# Mutating a nanobody against isonitrile hydratase

The target is isonitrile hydratase.

Target sequence: MKIAIVCFDNFTDIDVFLPWDLLNRVRLVGGISDWDVQLLGTEQSHISMSGLRIPMTGSISNIPFADAVIFASGKGVKDLYKNQQYINSIHVDPQRQLIGSMCSGSLLLGAKKLLTGKKATTYPSAVEQLKEFGVEVIEKSFVNEGNISTAAGCFAAQELSAWIIRTLLNEEMVDIVLETVQPVGKGLYF

Starting nanobody, numbered sequentially along the chain: QVQLVETGGGLVQAGGSLRLSCATSGFSVSDSNSGWYRQAPGKERELVASISIEGKTNYADSVKGRFTISRDNAKNTISLEMNSLKPDDTAVYYCNILIESDPFADNWGQGTQVTVSS

Co-folded model of the target and the binder:
């Protein structure tokens, strides 16, 4: 199984690394060795919104070979969702792949015409822009429409990651992973 | 140096067949994720078929059941067998290869023209 997280300059750190960490726990805690999480970009590294240089694991040309694809958020989305060269370089298939977004990353799904006529959520500052793509914007942390899901708010990465793990594996693995990140005293074991 | 050369394009009548071949050098195709893309005049390049390192194949809806991608590790080639061709399949076809040892290398051939007449 291959899970791709799509990054770019000025991505929101937590909206990449929270799903990165949760999804990697399938391998690291759940013991599934055939589970590869990838950071994909247009360069060998990208600068996050906090100013960290983060190495990518590959180019966005690898996206078609992933079983699930998550689009990151950040100020960088504003430079990219109207950039037709960038948008046209992204090749996803919602009939075969699970496609997700964190916060403002939903604007990239809108630009790919993946959300037209569908329900979705997004970060509050992106609601009006997302509606311009013909999207019914729902004020929820997580919205699922078949093979496409949108998450809003950084901690909605738990719901997004759970959806990917449940769909590609099973509910037991979801429980194993999510129990490791719960606040102490609410059923978390180390 | 990695090189990709597409061959097998041409003019064919609707309902006909063509077989495209991508000859590769400078690496082993067994270590690659590969795809066939096409670009019609005035349109963006689209992915029509892919084959993973593990041998998993995928197809665009517009070509499912008509096109078959394959990899020949001995000949170091990626092929696209195209059957039941339609005028809408008219495009320049490109092979693209992503090498596991260099996952940033974006290797494209020069393309081969496929023209389907009605």
């Amino acid at each position: 199984m291959k899970i791709a997280i799509v990054c770019f300059d000025n991505f929101t750190d937590i909206d990449v690394f929270l799903p990165w960490d949760l999804l990697n726990r399938v391998r690291l805690v759940g013991g599934i060795s055939d589970w590869d999480v990838q950071l994909l970009g247009t360069e060998q590294s990208h600068i996050s919104m906090s100013g960290l240089r983060i190495p990518m694991t590959g180019s966005i040309s690898n996206i078609p070979f992933a079983d699930a694809v998550i689009f990151a958020s950040g100020k960088g989305v504003k430079d990219l969702y109207k950039n037709q060269q960038y948008i046209n370089s992204i090749h996803v298939d919602p009939q075969r792949q699970l496609i997700g977004s964190m916060c403002s990353g939903s604007l990239l799904l809108g630009a790919k015409k993946l959300l037209t006529g569908k329900k979705a959520t997004t970060y509050p500052s992106a609601v009006e822009q997302l509606k311009e793509f013909g999207v019914e914007v729902i004020e929820k942390s997580f919205v699922n429409e078949g093979n496409i899901s949108t998450a809003a708010g950084c901690f909605a990465a738990q719901e997004l990651s759970a959806w990917i793990i449940r769909t590609l594996l099973n509910e037991e693995m979801v429980d194993i992973v999510l129990e490791t990140v719960q606040p102490v005293g609410k059923g978390l074991y180390f | 140096q990695v090189q990709l050369v597409e061959t097998g394009g041409g003019l064919v009548q609707a309902g006909g067949s063509l077989r495209l071949s991508c000859a590769t050098s400078g690496f082993s195709v067994s270590d690659s994720n590969s795809g066939w893309y096409r670009q019609a005049p005035g349109k963006e390049r689209e992915l029509v078929a892919s084959i993973s390192i593990e041998g998993k194949t995928n197809y665009a809806d517009s070509v499912k059941g008509r096109f078959t991608i394959s990899r020949d590790n001995a000949k170091n080639t990626i092929s696209l067998e195209m059957n039941s061709l339609k005028p809408d399949d008219t495009a320049v076809y490109y092979c693209n290869i992503l090498i596991e040892s260099d996952p940033f290398a974006d290797n494209w051939g020069q393309g081969t023209q496929v023209t389907v007449s009605s």

All structures and binding effects here are computed predictions, not measurements.

## Trial 1: Ser50 to Thr

First up is Ser50 to Thr, in the binder's CDR2. Predicted call: enhances binding.

Ser50 rests against the target's Phe65, and Thr50 keeps that partner. Threonine retains the hydroxyl and adds a methyl group, which probably fits more snugly against the aromatic ring without needing much extra room. The Thr50 variant becomes the running best.

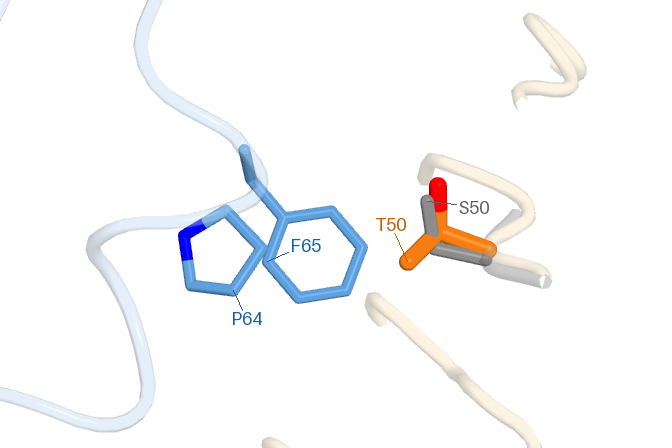
Ser50 to Thr beside target Pro64 and Phe65, with the old side chain in gray, the new one in orange and target residues in blue. Dashes in these pictures mark polar contacts in a single prediction; some don't hold up in repeat predictions, and the text doesn't count them.

## Trial 2: Asp106 to Asn

In the predictions, Asp106 to Asn in CDR3 appears to be about neutral.

Asp106 hydrogen bonds to target Ser61, whereas Asn106 finds no lasting partner. Nearby, binder Pro103 changes how it bonds to target Ser59 and loses its bond to Asn62, while binder Phe104 comes off target Thr57. These losses do not explain the unchanged result, though they suggest the loop has some play. Asp106 stays.

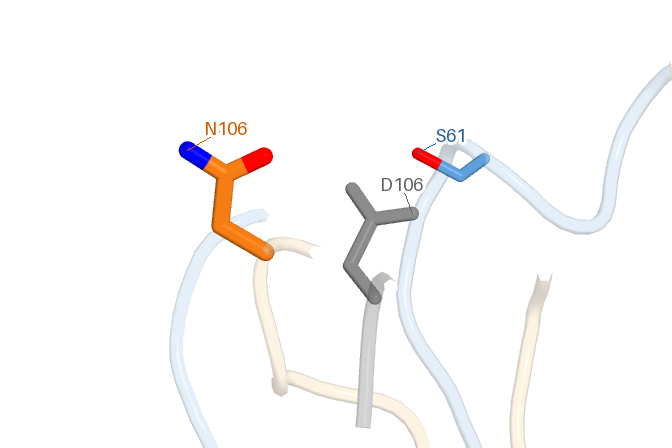
Asp106 to Asn, shown with target Ser61.

## Trial 3: Ser34 to Trp

Relative to the running best, Ser34 to Trp in CDR1 makes the nanobody a far poorer predicted binder.

Ser34 only grazes target Phe65. The tryptophan variant cannot be placed reliably on the target, so its contacts are unknown. A plausible reading is that the bulky indole has no room between the nanobody surface and that ring. Ser34 is kept.

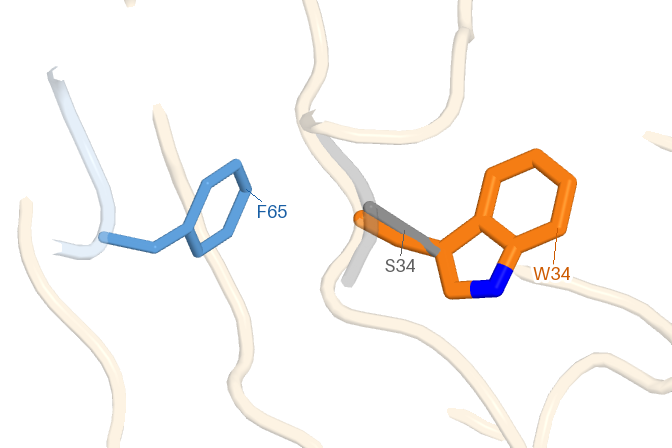
Ser34 to Trp near target Phe65, with the variant laid onto the earlier design's pose.

## Trial 4: Ile99 to Pro

Next is Ile99 to Pro in CDR3. Predicted call: improves binding.

Neither residue makes steady contact with the target, so the contacts offer no explanation. Proline restricts the backbone, and it may help hold CDR3 in a shape that suits the target, but that is an inference. Pro99 joins Thr50 in the running best.

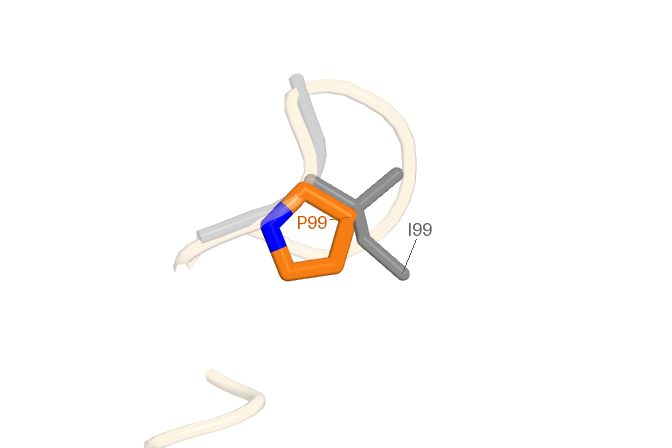
Ile99 to Pro, with no target residue close enough to be drawn.

## Trial 5: Thr50 to Tyr

As modelled, Thr50 to Tyr in CDR2 appears to compromise binding severely.

Tyr50 still lies against target Phe65 and now reaches target Arg96, both packing against it and hydrogen bonding to it. Meanwhile, binder Asn58 loses its own hydrogen bond to Arg96. Given the gain from serine to threonine, this site seems to have room for a methyl group, while a whole phenol ring disturbs its neighbors. Thr50 stays.

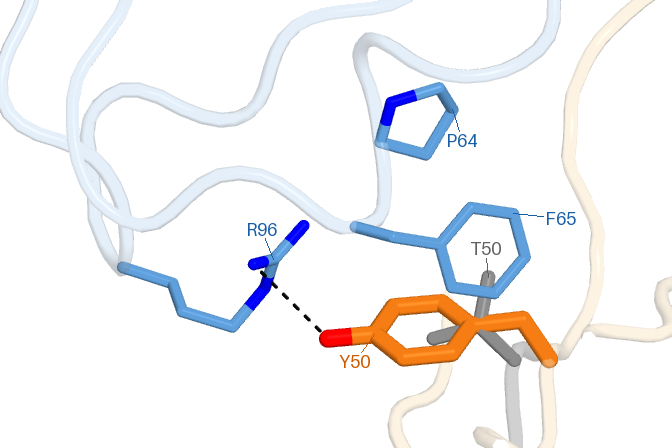
Thr50 to Tyr among target Pro64, Phe65 and Arg96.

## Trial 6: Phe104 to His and Ala105 to Gly

Against the running best, Phe104 to His together with Ala105 to Gly, both in CDR3, gives a better predicted binder.

Phe104 spreads across target Gln44 and the stretch from Met56 to Ser59. His104 covers less, touching Gln44, Met56 and Gly58, but adds a hydrogen bond to the Met56 backbone. A smaller, polar ring may suit this exposed target backbone better.

Binder position 105 has no steady contact before or after, although glycine could let the loop turn more easily. This trial cannot divide the credit, and both mutations are carried forward.

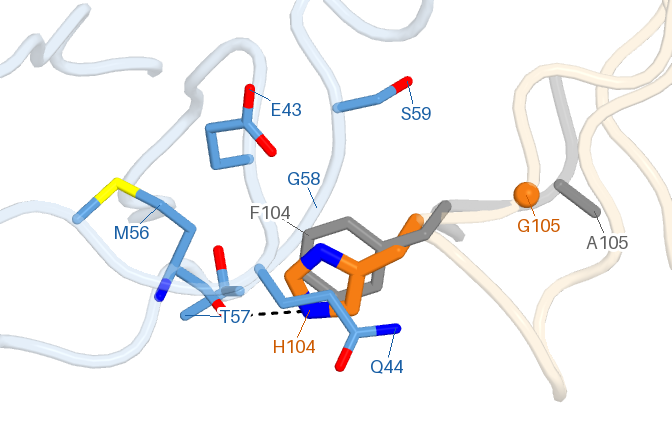
Phe104 to His and Ala105 to Gly, with target Glu43, Gln44 and Met56 through Ser59.

## Trial 7: His104 to Ala

Now for His104 to Ala in CDR3. Predicted call: does little to binding.

Ala104 touches only target Gln44, giving up the packing against Met56 and Gly58 and the bond to the Met56 backbone. Binder Pro103 also loses its bond to target Asn62. In exchange, binder Asn33 hydrogen bonds to Asn62, and binder Ser52 and Asp106 settle against target Phe65 and Ser59, respectively.

These adjustments may offset the losses, and histidine's hydrogen bond looks dispensable. The running best keeps His104.

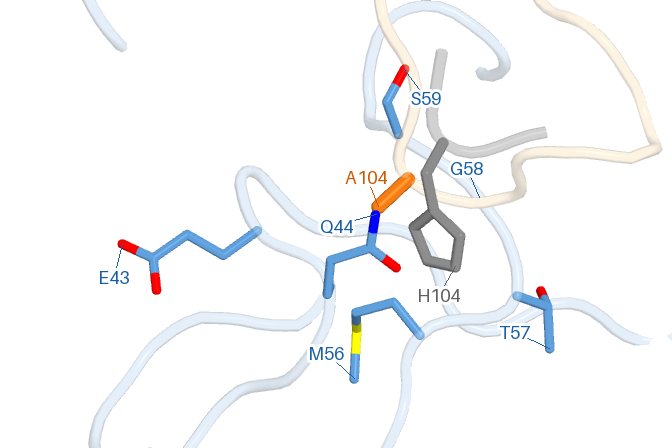
His104 to Ala, with target Glu43, Gln44 and Met56 through Ser59.

## Trial 8: Ser34 to Asp and Asp106 to Ser

By the computation, Ser34 to Asp in CDR1 plus Asp106 to Ser in CDR3 appears to weaken binding greatly.

Beforehand, Ser34 sits at the edge of target Phe65 and Asp106 bonds to target Ser61. Afterward, there is no trustworthy model of the complex. I suspect the cost of burying a charge beside a hydrophobic ring, since the Ser61 bond goes without penalty in trial 2. Neither mutation is tested alone, however, and both are dropped.

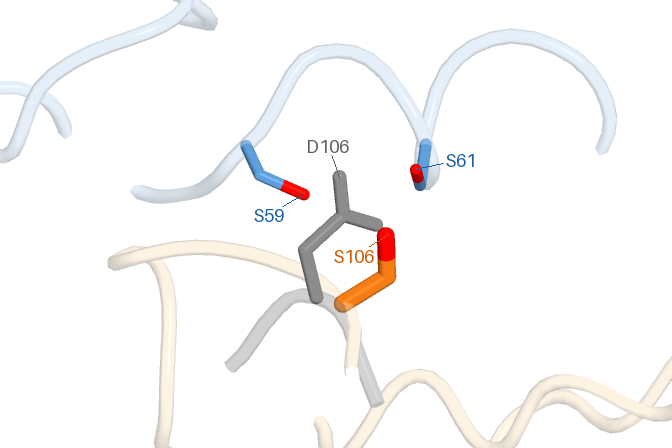
Asp106 to Ser near target Ser59 and Ser61, with the variant laid onto the earlier design's pose.

## Trial 9: Leu98 to Val and His104 to Phe

Compared with the running best, Leu98 to Val with His104 to Phe, both in CDR3, makes a poorer predicted binder.

Leu98 presses against target Ser61 and Asn62, which the shorter valine hardly reaches. Phe104 covers target Glu43, Gln44 and Met56 through Ser59, but its ring cannot make histidine's hydrogen bond. Elsewhere, binder Lys56 gains a salt bridge to target Asp67, and the backbone of binder Pro103 gains a bond to target Ser59.

The added contacts do not rescue the pair, and this trial alone cannot say which mutation is responsible. Neither is kept.

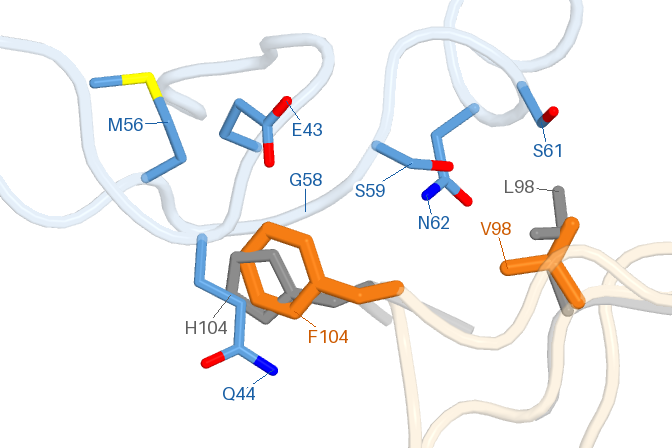
Leu98 to Val and His104 to Phe, with target residues including Gln44, Met56, Ser61 and Asn62.

## Trial 10: Leu98 to Val

Here is Leu98 to Val on its own. Predicted call: leaves binding about the same.

Val98 keeps contact with target Ser61 and lets go of Asn62, so a smaller aliphatic side chain seems adequate. That points to Phe104, alone or in combination with valine, as the likely problem in trial 9. Leu98 remains in the running best.

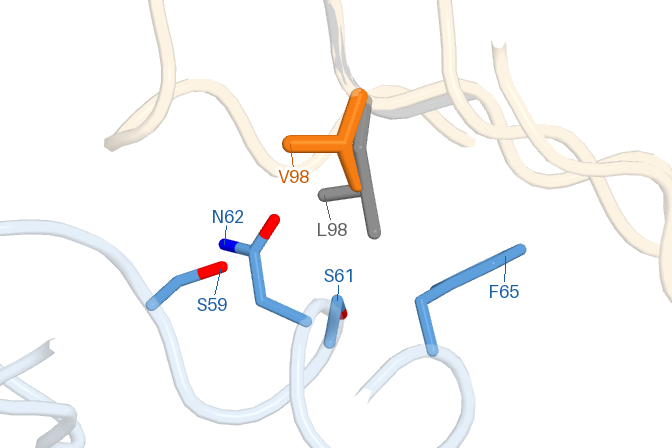
Leu98 to Val beside target Ser59, Ser61, Asn62 and Phe65.

## Trial 11: Asn58 to Gly

According to the prediction, Asn58 to Gly in the binder's CDR2 appears to compromise binding.

Asn58 lies along target Arg96 and hydrogen bonds to it, a natural pairing of an amide with a guanidinium group. Glycine has no side chain and scarcely meets the arginine. The salt bridge from binder Lys56 to target Asp67 appears again, but seemingly cannot make up the difference. Trial 5 also loses the Asn58 bond and fares badly, which supports its importance. Asn58 stays.

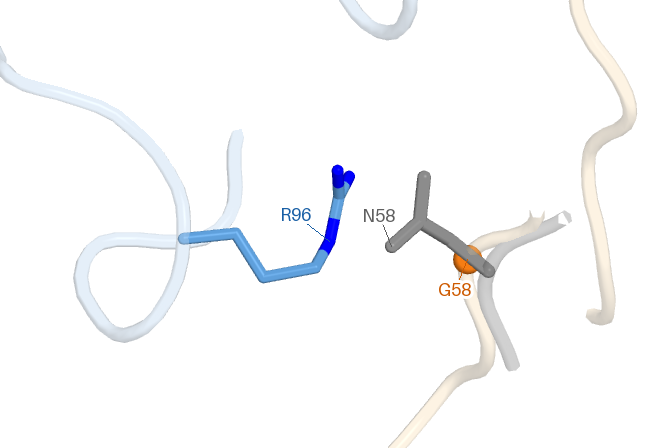
Asn58 to Gly, shown with target Arg96.

## Trial 12: Ile53 to Lys

Relative to the running best, Ile53 to Lys in CDR2 yields a roughly equivalent predicted binder.

Neither side chain has a persistent partner on the target. The position probably faces solvent, where swapping a hydrophobic group for a charged one matters little to the interface. Ile53 is retained.

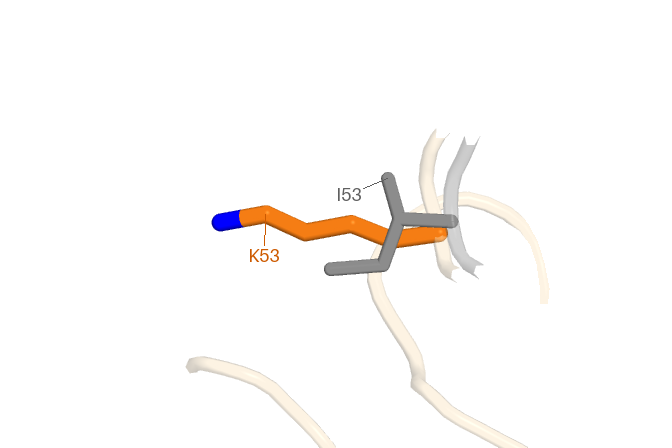
Ile53 to Lys, with no target residue near enough to show.

## Trial 13: Leu98 to Lys

This trial looks at Leu98 to Lys in CDR3. Predicted call: sharply reduces binding.

Like leucine, Lys98 lies against target Ser61 and Asn62, but binder Asp106 loses its hydrogen bond to Ser61. That loss is tolerated in trial 2, so it is unlikely to be the whole story. Since leucine and valine both serve here, the likelier cost is partly burying a long, charged side chain. Leu98 stays.

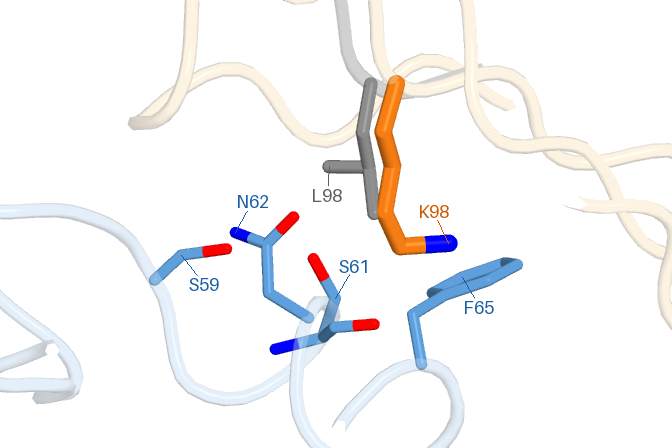
Leu98 to Lys beside target Ser59, Ser61, Asn62 and Phe65.

## Trial 14: Ser52 to Ala

In the modelling, Ser52 to Ala in CDR2 appears to damage binding badly.

Ser52 only brushes target Phe65, and the alanine variant has no dependable bound position. So slight a contact does not account for so large an effect. The hydroxyl might support the shape of CDR2 from within, though that is a guess. Ser52 is kept.

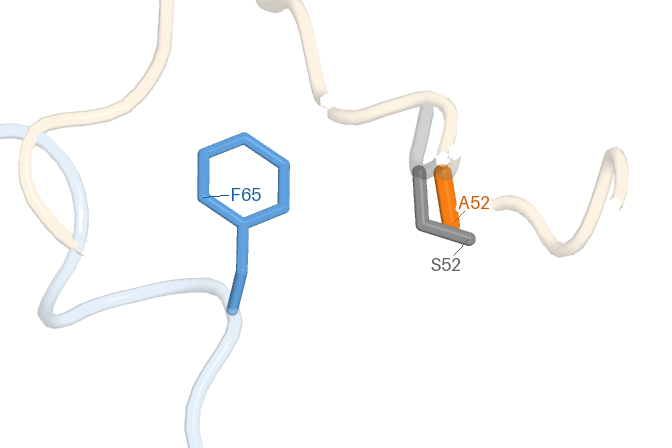
Ser52 to Ala near target Phe65, with the variant laid onto the earlier design's pose.

## Trial 15: Leu98 to Tyr and Pro103 to Ala

Set against the running best, Leu98 to Tyr with Pro103 to Ala, both in CDR3, makes a much poorer predicted binder.

The nanobody shifts on the target. Tyr98 meets target Ser61 and Phe65, where leucine meets Ser61 and Asn62. The backbone bonds from Pro103 to target Ser59 and Asn62 disappear, and Ala103 instead rests on target Gln44 and Gly58. Binder His104 loses its packing against target Met56 and Gly58, along with its bond to the Met56 backbone.

Tyrosine's bulk may push the loop aside, or removing proline may loosen it. The two effects are not separated, and neither mutation is kept.

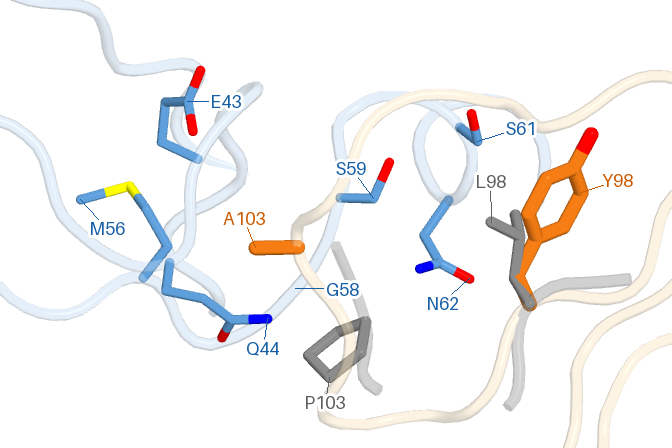
Leu98 to Tyr and Pro103 to Ala near target Gln44, Gly58, Ser59, Ser61 and Asn62, with the old binder laid onto the new pose.

## The final design and what the target wants

The overall best is the design from trial 6, carrying Ser50 to Thr, Ile99 to Pro, Phe104 to His and Ala105 to Gly. It is predicted to bind far better than the start, and its interface is modelled with confidence.

Final sequence: QVQLVETGGGLVQAGGSLRLSCATSGFSVSDSNSGWYRQAPGKERELVATISIEGKTNYADSVKGRFTISRDNAKNTISLEMNSLKPDDTAVYYCNILPESDPHGDNWGQGTQVTVSS

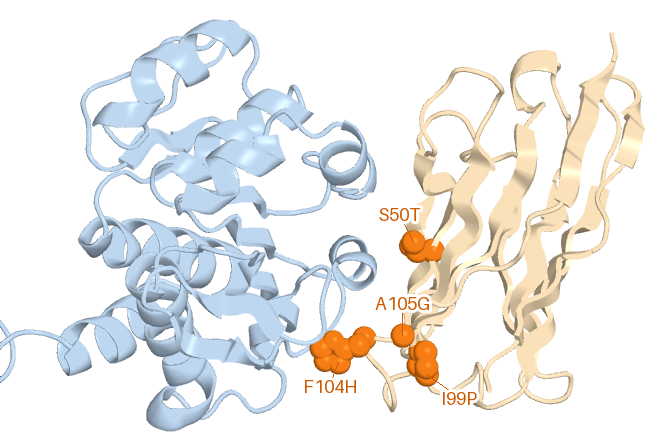
The whole final complex, with the target in pale blue, the binder in pale orange and the side chains that differ from the start as orange spheres.

Around target Phe65, which binder Asn33 and Thr50 rest against, the predictions favor small, uncharged side chains. Threonine does best of those tried at binder position 50, and serine is the safe choice at 34 and 52. Target Arg96 is well served by the amide of binder Asn58. The framework residues Tyr37, Glu44 and Leu47 add packing around target Pro64, Asn88 and His91, but no trial tests them.

In CDR3, the predictions favor an aliphatic residue, leucine or valine, at position 98 against target Ser61. They also favor proline at 99 and a loop that holds the Pro103 backbone against target Ser59. With Gly105 alongside, histidine or alanine suits position 104 near target Gln44. Binder position 106 accepts aspartate or asparagine, and position 53 in CDR2 tolerates lysine.

The predictions argue against large aromatics at binder positions 34 and 50, lysine at 98, and removing the Ser52 hydroxyl or the Asn58 side chain. Asp34 with Ser106, Val98 with Phe104, and Tyr98 with Ala103 are disfavored as pairs. Extra contacts alone are a poor guide here, as the predicted gains come from modest changes in fit and, probably, loop shape.